# Side-chain swaps in a minibinder against a GreA/GreB domain protein

The target is a transcription elongation factor GreA/GreB C-terminal domain-containing protein from Flavobacteriia.

Target sequence: MSIKNQIINHYQVLLQDKIDVYQDLIASLTEDAQNDAKSSAGDKHETTLSKLHIEQEKIALKLNEALTQKQVVTKIDLDQQTDRVVLGSLVKTNNLIVLIATALPKITIDNQSFFSISPQSPLGEQLLGQEIGHTFQMNQVHYEILEIL

Starting binder sequence: SRRAEEIVERFLARLRAAQAAGDEAEARRLMKEFVAEMRALGEEVEYIEAYLIAYGMTEEELRRYFED

A model of the two together, with the target as the first chain:
Amino acid sequence: MSIKNQIINHYQVLLQDKIDVYQDLIASLTEDAQNDAKSSAGDKHETTLSKLHIEQEKIALKLNEALTQKQVVTKIDLDQQTDRVVLGSLVKTNNLIVLIATALPKITIDNQSFFSISPQSPLGEQLLGQEIGHTFQMNQVHYEILEIL
Amino acid sequence: SRRAEEIVERFLARLRAAQAAGDEAEARRLMKEFVAEMRALGEEVEYIEAYLIAYGMTEEELRRYFED
């Protein structure tokens, strides 16, 4: 299994796990809100119901974000070979190795760190469309593209 | 998100100014404030590192602030 395949599989599992957790949490919060609304003792407080609604909206936003990120990762072509950095490229530089996809946690494999960033980020914009040998500076850090996978 | 990106941009501008002034106490205070702001948006610590890398922080700098 290629290193790019390992990275993408890791992110697919991570994102699906987050989606599953958020979906379960939304279902639980929806049930709690319905139970509070049905209380016959009048123990429901407007503040409690307002807090449940705020939490539901917060979790729904996180779920939507995770679903969008999973779509980005799912569309990456593992067999793609390009001369220029595109969405889905794994770019090796003199400083770091970065997947051009969406902002996701660092992966460490065999003492090597891999990062994932959005193509709309400053580093992503500097890399996107460039070829091996391209150099640039960002915050006084010098970068050179060494490999595109 | 766009809001997270704005927070990162502001933080890094302030961090670089503190570093240029040699003000390590201010740099650490800014990092704590930044992490708190990102967490208030619901960002997990591991995702925050991706934003910082995307805005030009080095892996060595990350280790200094995000030790395991």

All structures and effects on binding are computed predictions, not measurements.

## Trial 1. Glu43Arg + Thr58Phe

For Glu43Arg + Thr58Phe, predicted affinity falls sharply relative to the parent (the best design so far, here the starting binder). In the parent, Glu43 lies near the like-charged target Glu65, and Thr58 rests against target Val141. Arginine could relieve that repulsion, but the variant cannot be placed reliably on the target, leaving the cause unresolved.

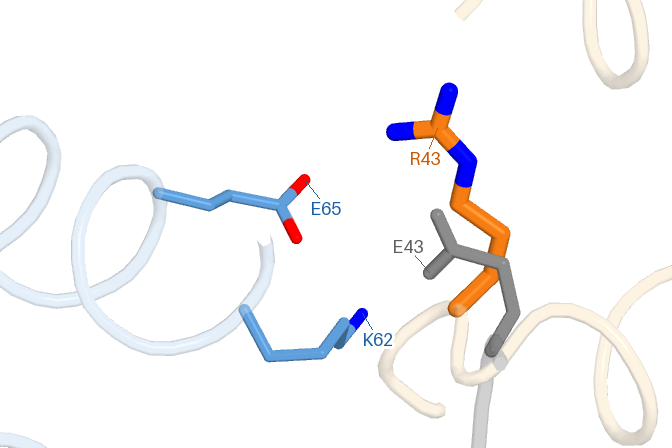
Glu43Arg overlaid on the parent's pose, with the old side chain gray, the new one orange, and target Lys62 and Glu65 blue. Throughout, dashed lines are the polar contacts of just the one model drawn; some don't hold up in repeat predictions, and the text doesn't count them.

## Trial 2. Tyr47Arg + Tyr51Phe

Tyr47Arg + Tyr51Phe produces roughly equivalent predicted binding, and the parent stays. Binder loop residue 47 trades packing against target Lys18, Leu104 and Pro105 for a salt bridge to Glu65 and a hydrogen bond to the Ala103 backbone. Position 51 loses only a marginal contact, while binder Glu49 pairs with target Lys106. The polar gains may offset the lost packing.

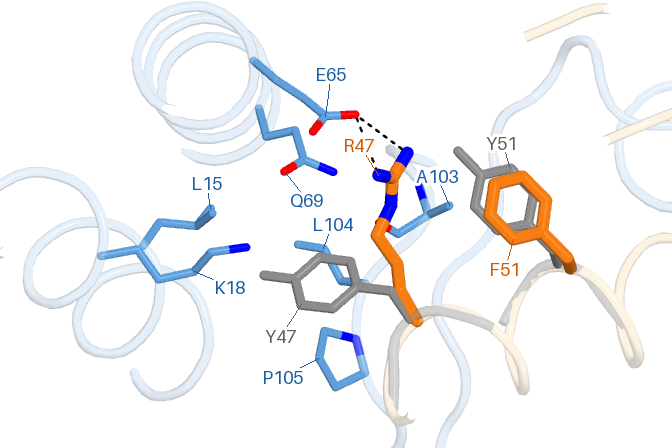
Tyr47Arg + Tyr51Phe near target Lys18, Glu65, Ala103 and Pro105.

## Trial 3. Ser1Arg + Ala54Arg

With Ser1Arg + Ala54Arg, modelled binding deteriorates greatly. Ser1 has no lasting target contact, whereas Ala54, in helix 3, sits against target Ile117 and forms a backbone-to-backbone hydrogen bond with Leu123. No dependable complex emerges, possibly because so close an approach leaves little room for a long, charged side chain.

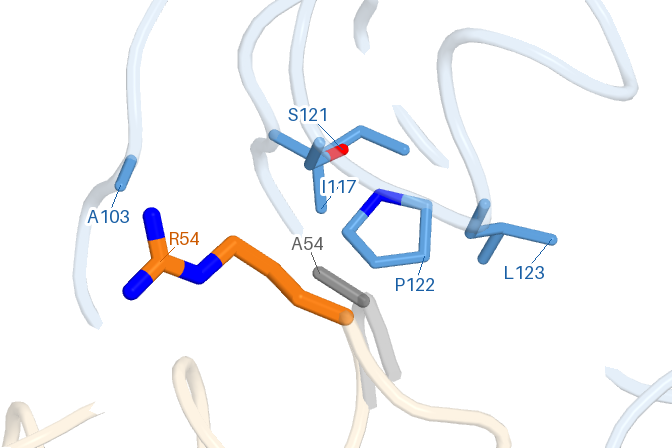
Ala54Arg near target Ile117, Ser121 and Leu123.

## Trial 4. Ala54Met + Tyr55Thr

The Ala54Met + Tyr55Thr variant is expected to bind far worse. Met54 keeps alanine's contacts and also reaches target Ala103 and Ser121. Thr55 retains a backbone hydrogen bond to target Asn139 but loses the ring's packing against Pro122. Crowding at 54 or the missing ring at 55 could be responsible.

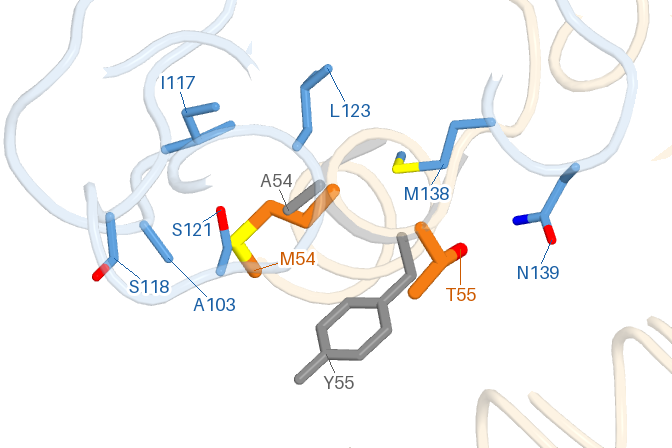
Ala54Met + Tyr55Thr near target Ala103, Ile117, Leu123 and Asn139.

## Trial 5. Glu44Gln + Glu49Lys + Ala54Val + Glu59Asp

Glu44Gln + Glu49Lys + Ala54Val + Glu59Asp severely impairs predicted binding, and the binder's placement becomes uncertain. The swaps neutralize Glu44, the partner of target Lys18, put a positive charge near target Lys106, and enlarge Ala54. They also shorten Glu59, which contacts target Ser113 and Phe115. Any of these could contribute.

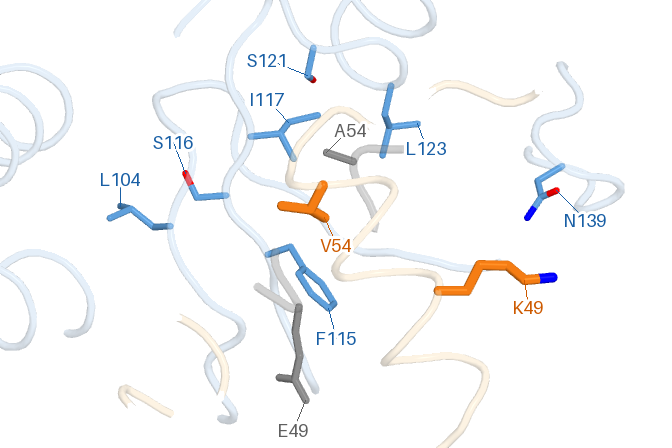
Glu49Lys + Ala54Val near target Leu104, Phe115, Ile117 and Leu123.

## Trial 6. Glu46Asp + Ala54Leu

For Glu46Asp + Ala54Leu, computed affinity drops steeply, with no trustworthy bound arrangement. The parent's Glu46 lies against target Pro105, which aspartate may reach less easily. Bulk at 54, beside target Ile117, is again a suspect. The starting binder remains the parent.

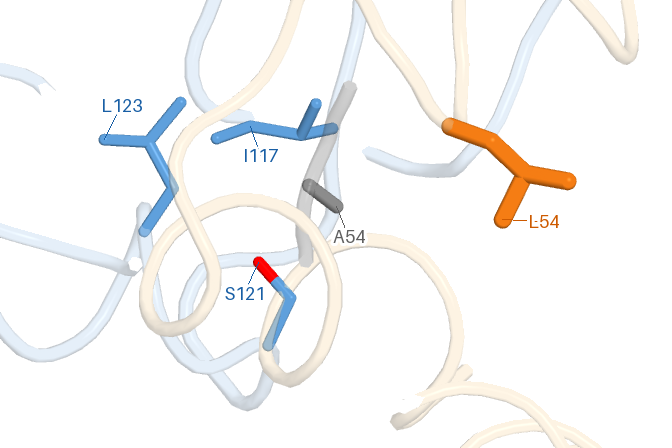
Ala54Leu overlaid on the parent's pose, near target Ile117, Ser121 and Leu123.

## Trial 7. Ala13Pro + Tyr55His

Ala13Pro + Tyr55His produces tighter predicted binding and becomes the parent. His55 preserves tyrosine's packing against target Pro122 and its backbone bond to Asn139, consistent with a flat ring suiting proline. Position 13, in helix 1, has no stable contact before or after, but nearby Arg16 now meets target Asn139. Neither swap can be credited alone.

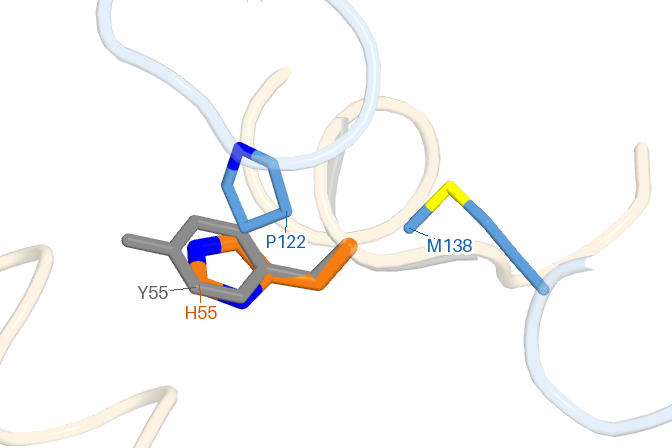
Tyr55His near target Pro122 and Met138.

## Trial 8. Ser1Thr + Tyr51Gly + Ala54Arg + Leu62Phe

With Ser1Thr + Tyr51Gly + Ala54Arg + Leu62Phe, modelled binding deteriorates sharply, and the swaps are discarded. In the parent, Tyr51, Ala54 and Leu62 contact target Ala103, Ile117 and Phe115, respectively. The variant's contacts are unresolved, but glycine may loosen helix 3, and the larger residues at 54 and 62 may crowd the interface.

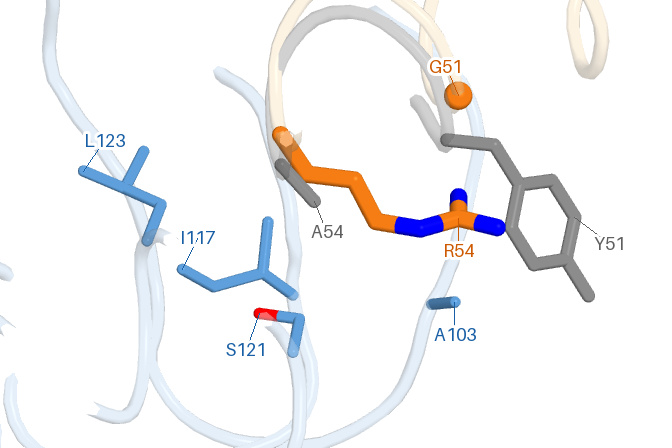
Tyr51Gly + Ala54Arg near target Ala103, Ile117 and Leu123.

## Trial 9. Ala50Trp + Ile53Val

The Ala50Trp + Ile53Val variant is predicted to bind better and is carried forward. Where Ala50 meets only target Ala103, tryptophan also reaches Ile117 and Ser121 and hydrogen-bonds to the Ser116 backbone. The smaller Val53 still covers target Leu96 and Phe115, and binder Leu12 and Arg16 gain contacts with target Asn139. Filling space at 50 plausibly helps, although that swap is not isolated.

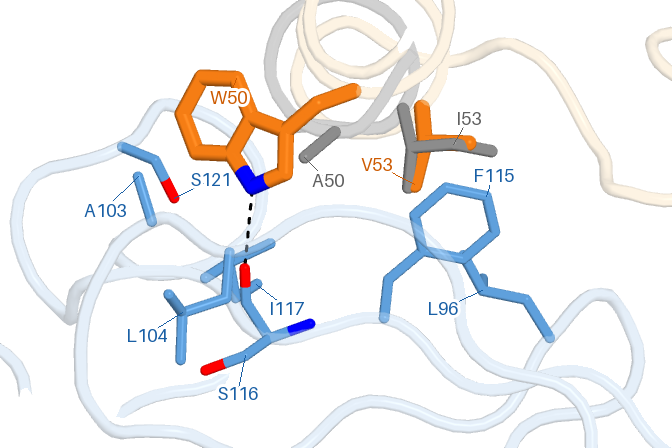
Ala50Trp + Ile53Val near target Leu96, Ala103, Phe115, Ser116 and Ile117.

## Trial 10. Arg16Tyr + Val53Ile

Arg16Tyr + Val53Ile impairs computed binding and is not kept. Tyr16 touches target Asn139 but lacks arginine's hydrogen bond to that residue's backbone and its contact with Gln140. Binder Leu12 also leaves Asn139. Since Ile53 has the same partners as valine, the helix 1 losses seem the likelier explanation.

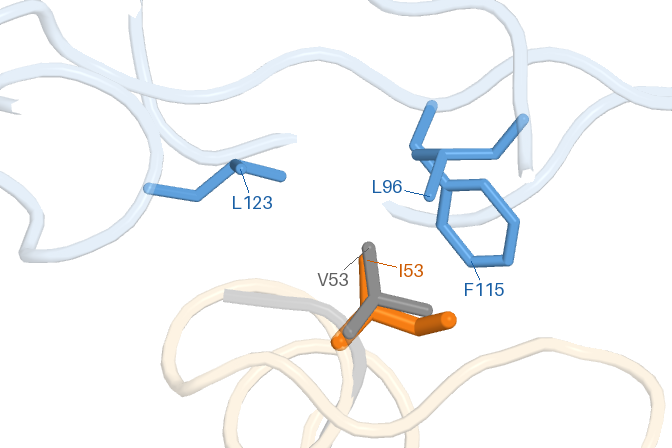
Val53Ile near target Leu96, Phe115 and Leu123.

## Trial 11. Arg16Tyr + Glu49Asn + Thr58Leu + Glu59Gln

For Arg16Tyr + Glu49Asn + Thr58Leu + Glu59Gln, predicted affinity falls far below the parent's. Besides replacing Arg16, the set removes the charge pairing Glu49 with target Lys106 and alters two residues contacting target Asn95. Weakened polar anchoring is plausible, but there is no reliable complex to inspect.

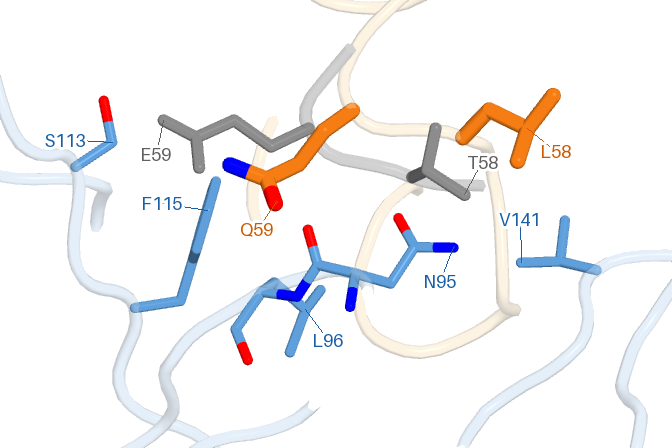
Thr58Leu + Glu59Gln near target Asn95, Ser113, Phe115 and Val141.

## Trial 12. Leu12Met + Leu15Tyr + Tyr47Asn + Trp50Tyr

Leu12Met + Leu15Tyr + Tyr47Asn + Trp50Tyr produces tighter modelled binding, and all four swaps enter the parent. Met12 keeps the contact with target Asn139, and position 15 stays off the interface. Asn47 gives up tyrosine's packing and bonds to the target backbone at Leu104 instead of Ala103. Tyr50 retains target Ala103 and Ile117 but releases Ser116 and Ser121. Binder Glu43 and Glu46 gain salt bridges to target Lys62 and Lys18, perhaps because the loop settles differently.

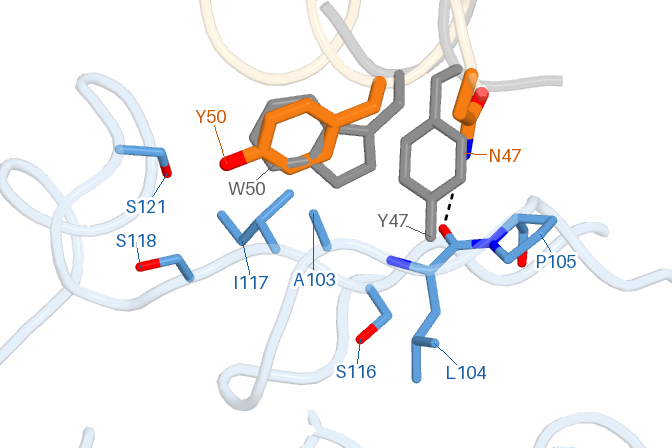
Tyr47Asn + Trp50Tyr near target Ala103, Leu104, Pro105 and Ile117.

## Trial 13. Pro13Trp + Leu62Tyr

With Pro13Trp + Leu62Tyr, predicted binding deteriorates greatly. Trp13 makes no persistent contact. In helix 4, Leu62 packs against target Phe115, whereas tyrosine only grazes it, suggesting that the larger, more polar ring fits poorly. The salt bridges to target Lys62 and Lys18 also disappear.

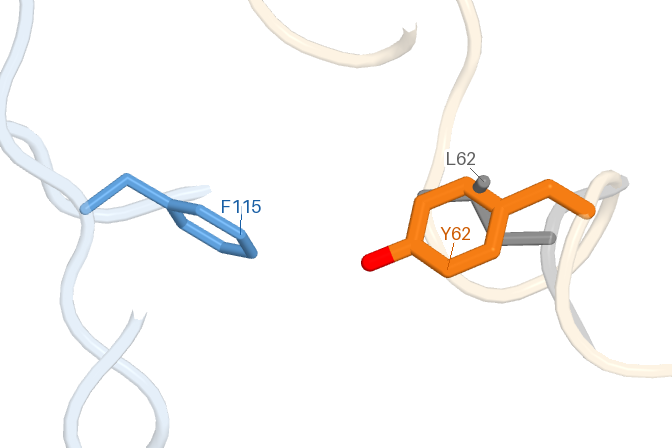
Leu62Tyr beside target Phe115, with the parent overlaid on the variant's pose.

## Trial 14. Glu46Ile + Tyr50Phe + Glu59Leu + Leu62Phe

The Glu46Ile + Tyr50Phe + Glu59Leu + Leu62Phe variant is expected to bind far worse and has no well-defined placement. Nonpolar side chains cannot reproduce Glu46's salt bridge to target Lys18 or Glu59's hydrogen bonds to target Gln112 and Ser113. Those losses, or another ring at binder position 62, may account for the decline.

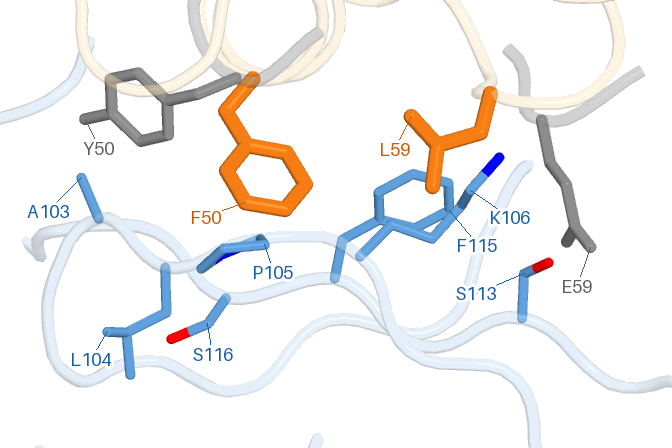
Tyr50Phe + Glu59Leu overlaid on the parent's pose, near target Ala103, Ser113 and Phe115.

## Trial 15. Ala20Gln + Glu59Ala

Ala20Gln + Glu59Ala hardly moves predicted binding, so the parent stays. Ala59 loses the hydrogen bonds to target Gln112 and Ser113, but keeps its backbone bond to Asn95 and packs against Leu96 and Phe115. Gln20 adds a hydrogen bond to target Gln140. Either the glutamate side chain is dispensable or the new contacts compensate.

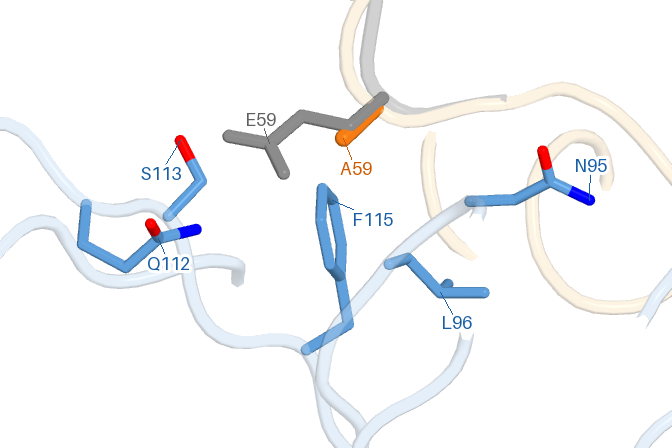
Glu59Ala near target Asn95, Leu96, Gln112, Ser113 and Phe115.

## Trial 16. Glu43Met + Leu62Tyr

For Glu43Met + Leu62Tyr, computed affinity falls steeply. Met43 forfeits glutamate's salt bridges to target Lys58 and Lys62, and binder Tyr62 again only brushes target Phe115. A second large decline with Leu62Tyr points toward that swap, though both trials include another change.

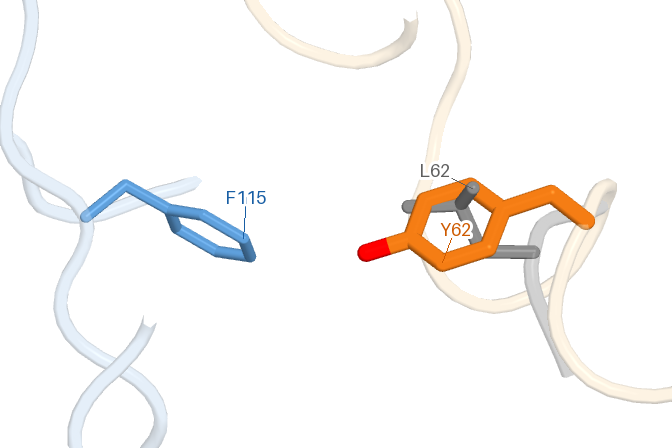
Leu62Tyr near target Phe115, with the parent superimposed on the variant's pose.

## Trial 17. Ile7Ala + Ala20Gln

Ile7Ala + Ala20Gln produces about the same modelled binding and is not adopted. Position 7 stays off the interface, while Gln20 again bonds to target Gln140. The salt bridges to target Lys62 and Lys18 vanish as binder Glu46 moves against target Pro105, suggesting that those bridges are replaceable.

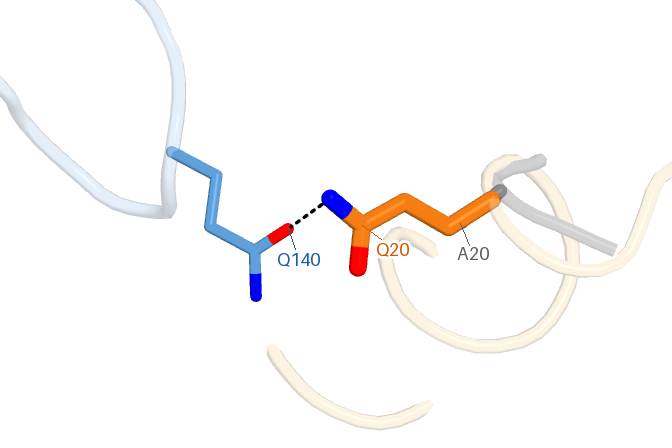
Ala20Gln beside target Gln140.

## Trial 18. Pro13Ser + Tyr50Val

With Pro13Ser + Tyr50Val, predicted binding deteriorates. Val50 touches target Ala103 and Pro105 but no longer reaches Ile117, and position 13 loses a glancing contact with target Asn139. The bridges to target Lys62 and Lys18 are lost too, but trial 17 tolerates that, so the shorter reach at 50 is a likelier cause.

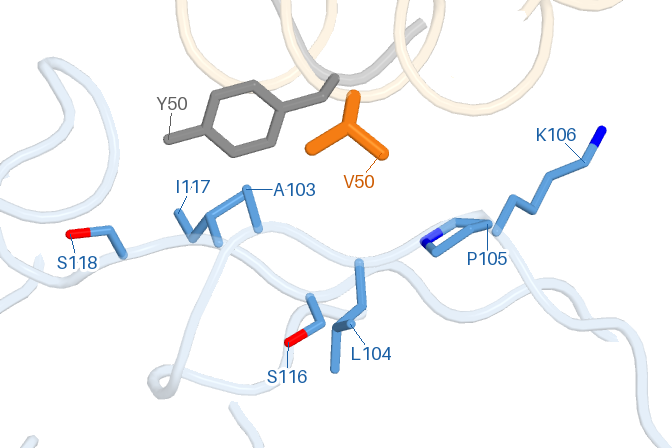
Tyr50Val near target Ala103, Pro105 and Ile117.

## The resulting design

The best design comes from trial 12 and is predicted to bind far better than the starting binder, with a confidently modelled interface. It carries Leu12Met + Ala13Pro + Leu15Tyr + Tyr47Asn + Ala50Tyr + Ile53Val + Tyr55His.

Final binder sequence: SRRAEEIVERFMPRYRAAQAAGDEAEARRLMKEFVAEMRALGEEVENIEYYLVAHGMTEEELRRYFED

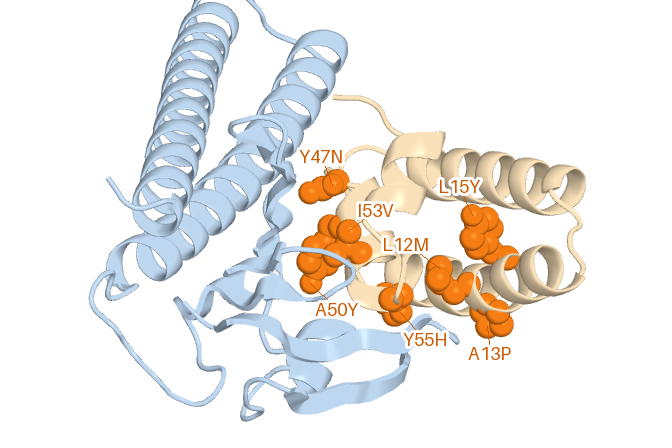
The final complex, with the target pale blue, the binder pale orange, and side chains that differ from the start as orange spheres.

## What the predictions favor

The predictions favor close packing by binder helices 3 and 4. This means tyrosine or tryptophan at 50 spanning target Ala103 and Ile117, valine at 53 against Leu96 and Phe115, and a ring such as histidine at 55 against Pro122. Alanine suits 54, whose backbone bonds to target Leu123, and leucine suits 62 beside target Phe115.

Around this core, they favor polar partners: Arg16 for the backbone of target Asn139, Asn47 for that of Leu104, and glutamates at 43, 46 and 49 for target lysines. Some of those salt bridges, and the Glu59 side chain, appear replaceable.

The main swaps to avoid are larger residues at 54 and aromatic rings at 62, which always accompany large predicted losses. Because every trial combines swaps, these preferences remain inferences.